Our target is a CMP/dCMP-type deaminase domain-containing protein from a Pseudomonadota bacterium. The site spans helices, strands and loops, and mixes aliphatic and aromatic side chains with polar and charged ones.

Here is the target's sequence: MMNRDTKYLNQAFELAKSVEPVRGARVAAILVHKKYVVGYGYGHMKSHPFQSKYKKNPEAVFFHAETHAIKNALRSIDVEDLRNCTLYVARARMGDGKSKYRRWRTGLAKPCPGCAKCIEDFDVNRVVYTENE

And here is our starting design, a 70-residue minibinder with two helices: QRTLRERHLAFARLLAKMAMRNIGLAREYLEKAEKAGPGSEDSKKYIENAKDRLETAENLLDDAIETLKQ

What each mutation does is judged from a computer model of the complex, so structures and outcomes alike are computed, not measured. Each mutant is compared with the parent, the best design so far.

We begin with R53W, in the binder's second helix, where the arginine hydrogen-bonds to the backbone of target K17 and lies near the positive charge of target R26. The mutation is predicted to impair binding. The mutant cannot be placed reliably, so we can only suspect that the backbone bond outweighs the repulsion.

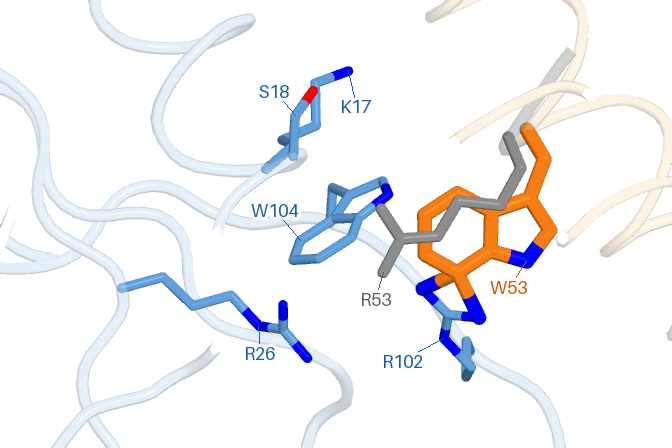
R53W beside target K17, R26 and W104, with the old side chain gray, the new one orange and target residues blue. The close-ups each come from a single predicted structure, whose polar contacts are dashed; the text goes by what most predictions agree on, which may be fewer bonds.

In the first helix, F11A removes a ring that rests against target I30, V37 and Y40. Predicted binding is severely impaired, and no dependable arrangement emerges. Alanine is presumably much too small to cover this hydrophobic patch.

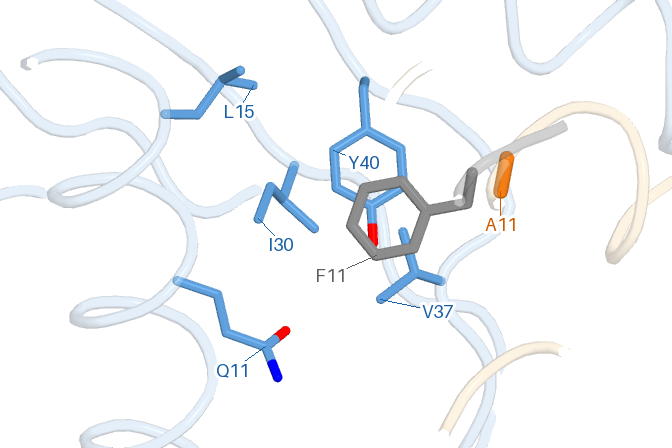
F11A with target I30, V37 and Y40.

Next door, A10Y enlarges an alanine that only grazes target Y40. This is predicted to impair binding. The binder's position becomes uncertain, perhaps because there is no room for a ring.

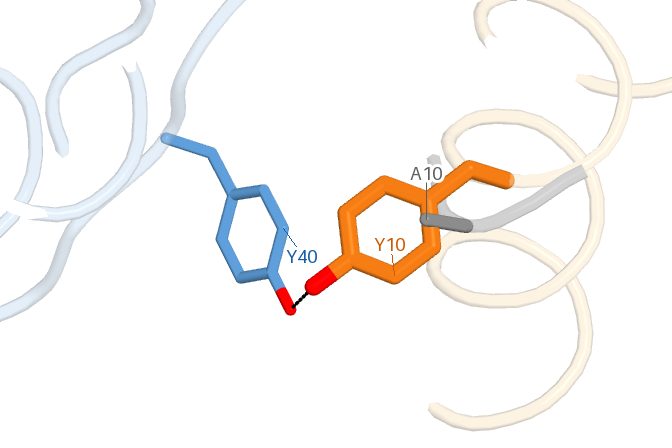
A10Y next to target Y40.

R7Q, also in the first helix, shortens a side chain lying against target V38 and S76. It is predicted to improve binding greatly. Glutamine keeps that packing and adds hydrogen bonds to the backbones of target V38 and N72 and to the N72 side chain, while binder R2 gains one to target Y40. An amide can both donate and accept, and this one seems to have the reach to use that. We carry R7Q forward.

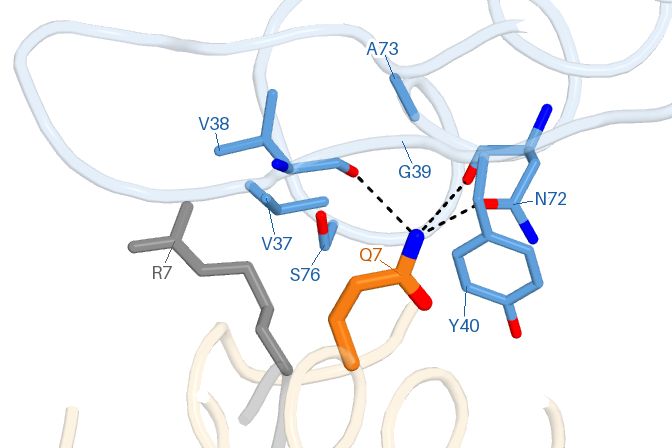
R7Q among target V38, N72 and S76.

On this new parent, A10D puts an acid where alanine skims target Y40. The model predicts strongly impaired binding. Aspartate does hydrogen-bond to Y40, but binder R2 loses its own bond to that tyrosine, binder Q7 lets go of the target's N72 backbone, and a salt bridge from binder E66 to target K7 breaks. Taken with the tyrosine mutant, this suggests position 10 needs to stay small.

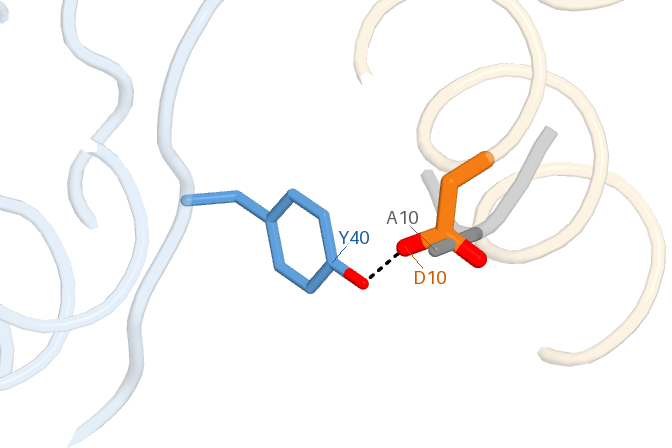
A10D next to target Y40.

T56Q lengthens a second-helix residue that both touches and hydrogen-bonds to target K17. Binding is predicted to be badly impaired. There is no trustworthy structure to inspect, but glutamine may overshoot a partner that threonine meets at close range.

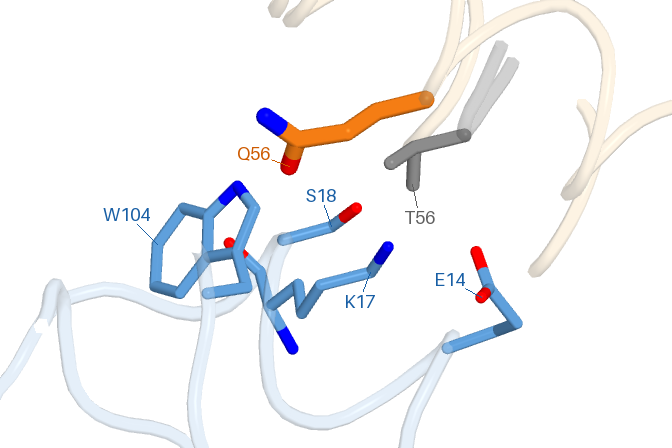
T56Q with target E14, K17 and S18.

Earlier in that helix, E48Y replaces a glutamate with no lasting target contact. Predicted binding is essentially unchanged. The tyrosine reaches target Y101, apparently to little benefit, and we keep the glutamate.

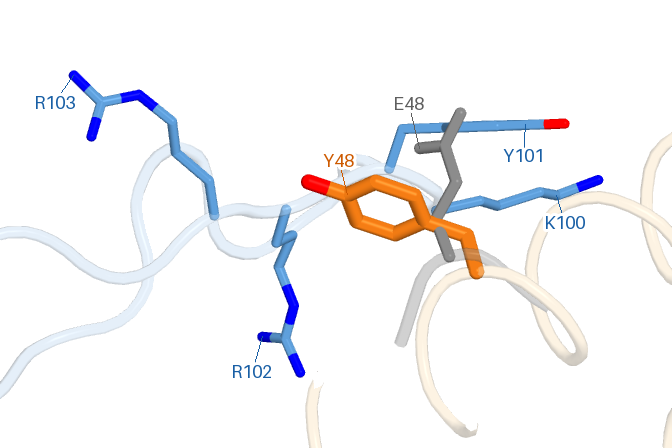
E48Y near target K100, Y101 and R102.

F11M offers a flexible chain in place of the ring on target I30, V37 and Y40. The prediction is that it impairs binding. Methionine lies along target V37 through Y40 but misses I30, and binder R2 and Q7 lose some hydrogen bonding. With alanine faring worse still, the patch appears to favor hydrophobic bulk, ideally a ring.

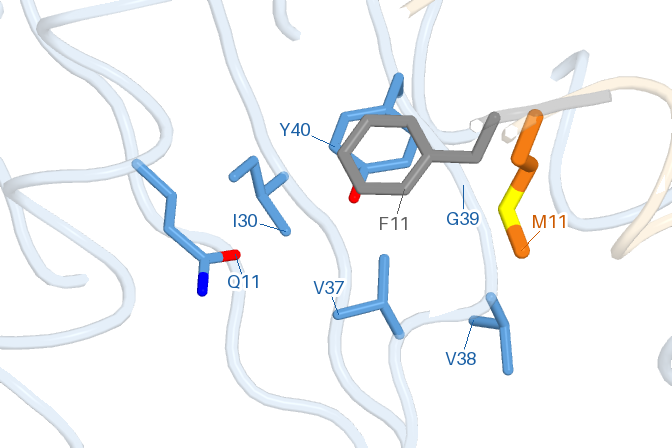
F11M with target I30, V37, V38, G39 and Y40.

Further along the first helix, M18T shortens a methionine that leans on target S18. This is predicted to impair binding sharply. Threonine hardly reaches target L15 and S18, and far away binder R2 loses much of its hold. The short, branched side chain probably leaves a gap.

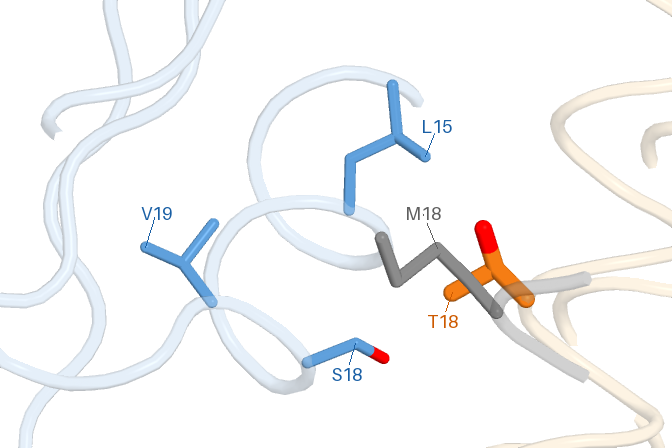
M18T facing target L15, S18 and V19.

Q7M exchanges the amide that hydrogen-bonds to target V38 and N72 for a nonpolar chain of similar size. A large impairment of binding is predicted. Methionine still sits against target V38 and S76, as arginine did, but without the hydrogen bonds. That points to polar chemistry, more than size, as glutamine's advantage.

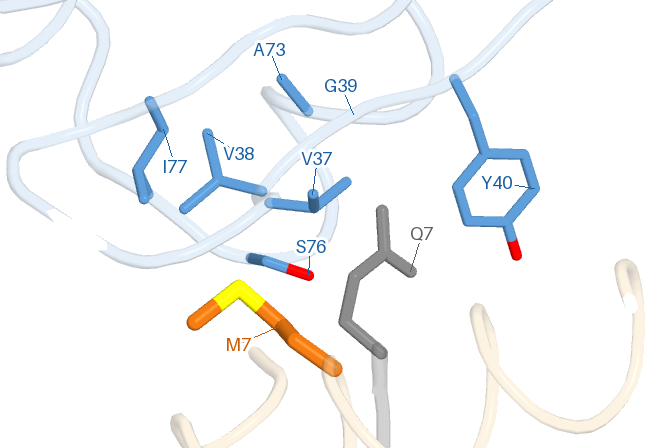
Q7M with target V38, Y40 and S76.

Now to the binder's opening loop, and R2A. The arginine lies along target R75 and S76, despite R75's like charge, hydrogen-bonds to target Y40, and pairs its backbone with that of R75. Truncating it is predicted to impair binding heavily. Of those contacts only the backbone pairing survives, so the side chain seems to help anchor this end.

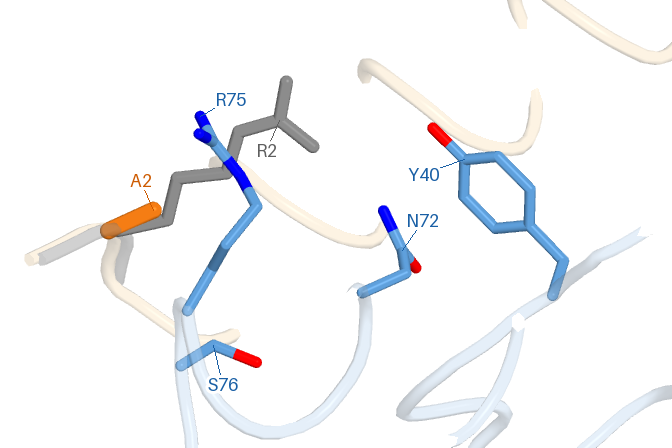
R2A with target Y40, R75 and S76.

What about R2F, a ring in place of the same arginine beside target Y40, R75 and S76? It is predicted to impair binding, though less than alanine. Phenylalanine preserves the backbone pairing and the packing but cannot hydrogen-bond to Y40. Bulk apparently supplies part of what arginine offers.

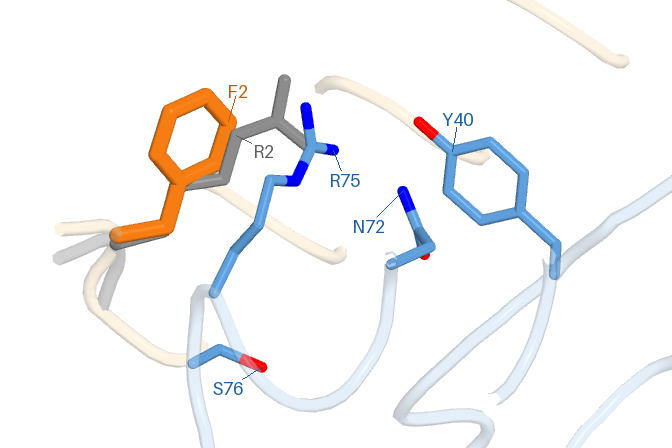
R2F with target Y40, R75 and S76.

E48W puts a tryptophan at the binder's unengaged glutamate. The mutant comes out level with the parent in predicted binding. Its ring spreads over target Y101, R102 and R103, yet, as with tyrosine, contact from here seems to count for little. Glutamate stays.

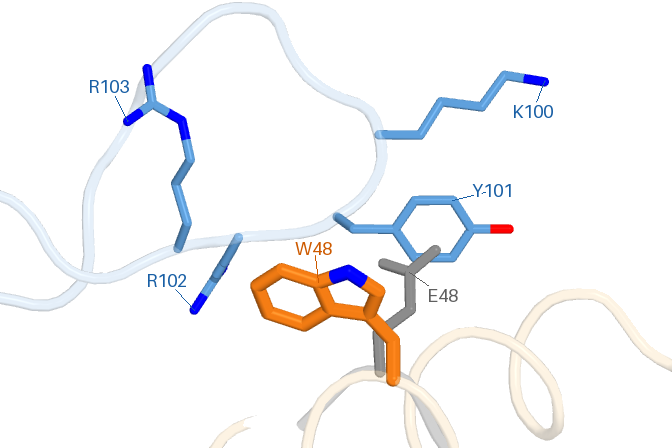
E48W near target Y101, R102 and R103.

One turn along, D52Q changes an aspartate that hydrogen-bonds to target W104. This mutation is predicted to improve binding. Glutamine bonds to the backbones of target R102 and W104 and nestles against W104, which binder R53 now touches too. The extra length and the amide's ability to donate probably bring that backbone within reach. D52Q joins R7Q in the parent.

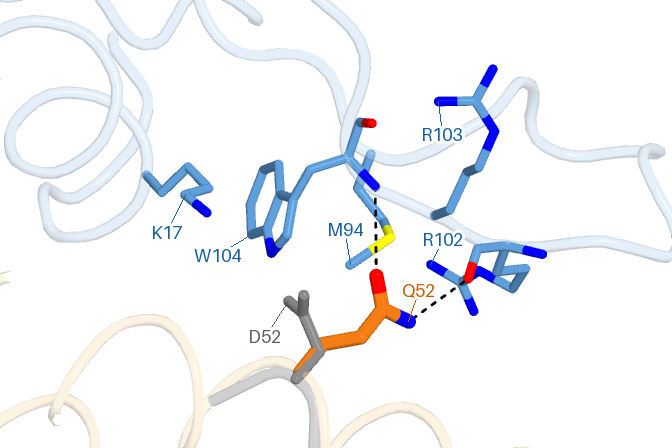
D52Q with target R102, R103 and W104.

M18N introduces an amide where methionine now contacts target S18 and Y42. We see strongly impaired binding in the prediction. Asparagine meets target L15 and S18 but not Y42, and binder R21 stops packing against target E20. Like threonine, it is probably too short and polar for this spot.

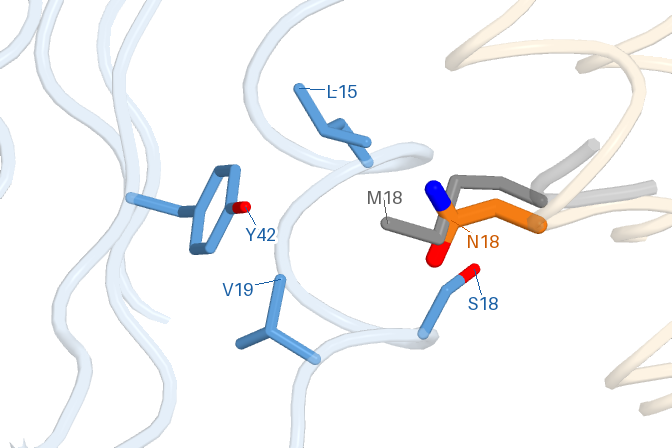
M18N among target L15, S18 and Y42.

At the binder's tip, Q1H alters a residue that just brushes target L74, R75 and S76. No clear change in binding is predicted, and glutamine is retained. Histidine makes only glancing contact with R75. Notice that binder R2 loses its bond to target Y40 here, so that bond alone may not be decisive.

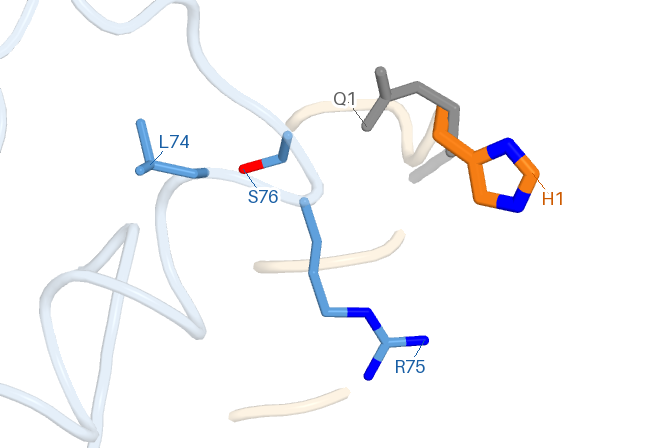
Q1H near target L74, R75 and S76.

K45R keeps the charge of a second-helix lysine that has no consistent partner on the target. Predicted binding holds steady, so the mutation is not kept. Arginine finds target K100, but touching another positive side chain may offer little.

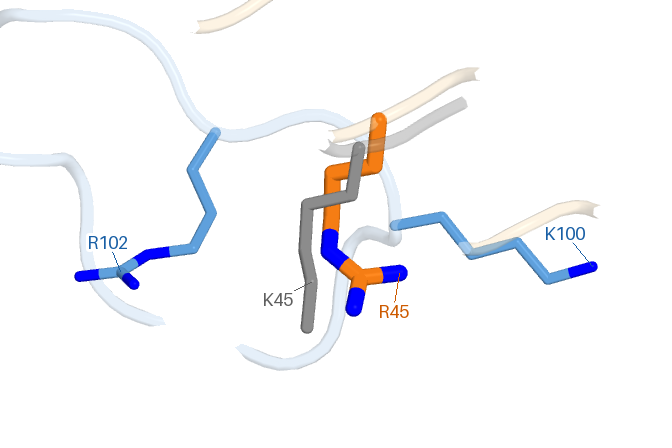
K45R near target K100 and R102.

L60Q puts a polar group in place of a second-helix leucine pressed against target E14. It is predicted to impair binding drastically, leaving no reliable model of the complex. Leucine may cover the nonpolar stem of that glutamate, or help hold the binder's helices together.

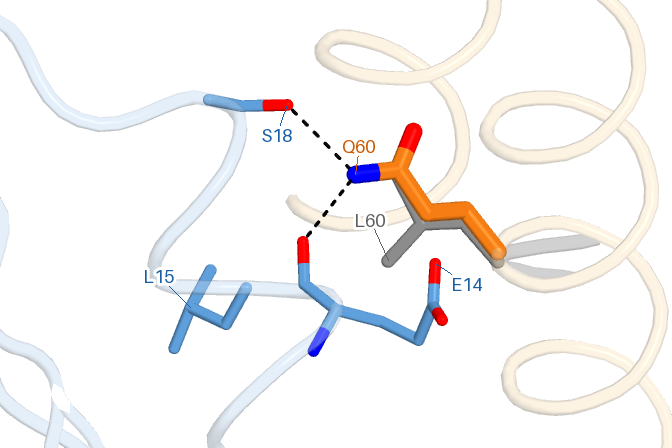
L60Q with target E14, L15 and S18.

Beside it, N59T replaces an asparagine that also rests on target E14. Binding is predicted to stay about the same. Threonine makes that contact too, suggesting some tolerance here, and the parent is left as it is.

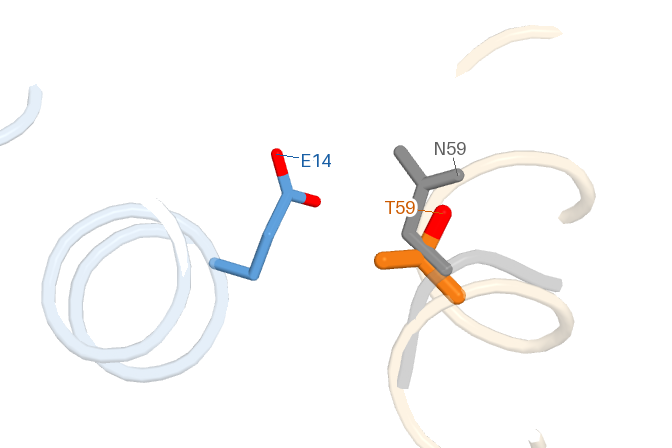
N59T next to target E14.

The best design, then, carries R7Q and D52Q. Its interface is modelled with confidence, and its predicted binding is far better than at the start.

Here is its sequence: QRTLREQHLAFARLLAKMAMRNIGLAREYLEKAEKAGPGSEDSKKYIENAKQRLETAENLLDDAIETLKQ

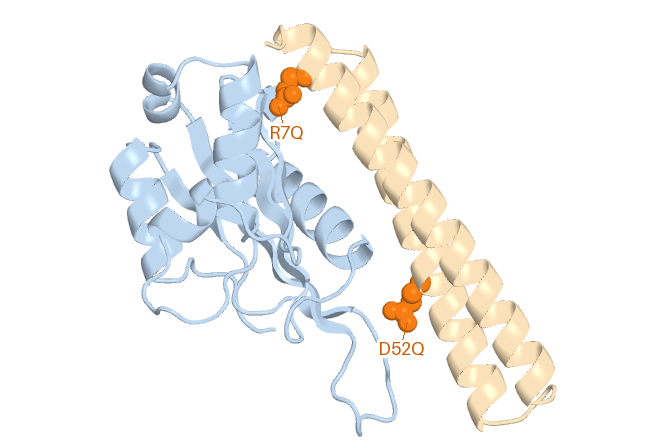
The whole final complex, with the target pale blue, the binder pale orange and the side chains changed by R7Q and D52Q as orange spheres.

So what does this target want from a binder? The predictions favor amides that reach its backbone: glutamine at binder position 7 for target V38 and nearby N72, and at position 52 for target R102 and W104. They favor substantial hydrophobic side chains as well, with phenylalanine at 11 over target I30, V37 and Y40, methionine at 18 against target S18 and Y42, and leucine at 60 on target E14. Among the residues tried, arginine does best at binder position 2, along target R75 and S76, while binder R53 and T56 supply the hydrogen bonds to target K17.

The predictions argue against a bulky or acidic residue at binder position 10, against shrinking 2, 11 or 18, and against a nonpolar side chain at 7, tryptophan at 53, or glutamine at 56 or 60. Positions 1, 45, 48 and 59 tolerate the changes tried but gain nothing from them, so added contact is not enough by itself. What the models reward is a side chain whose length and chemistry match the target groups it faces.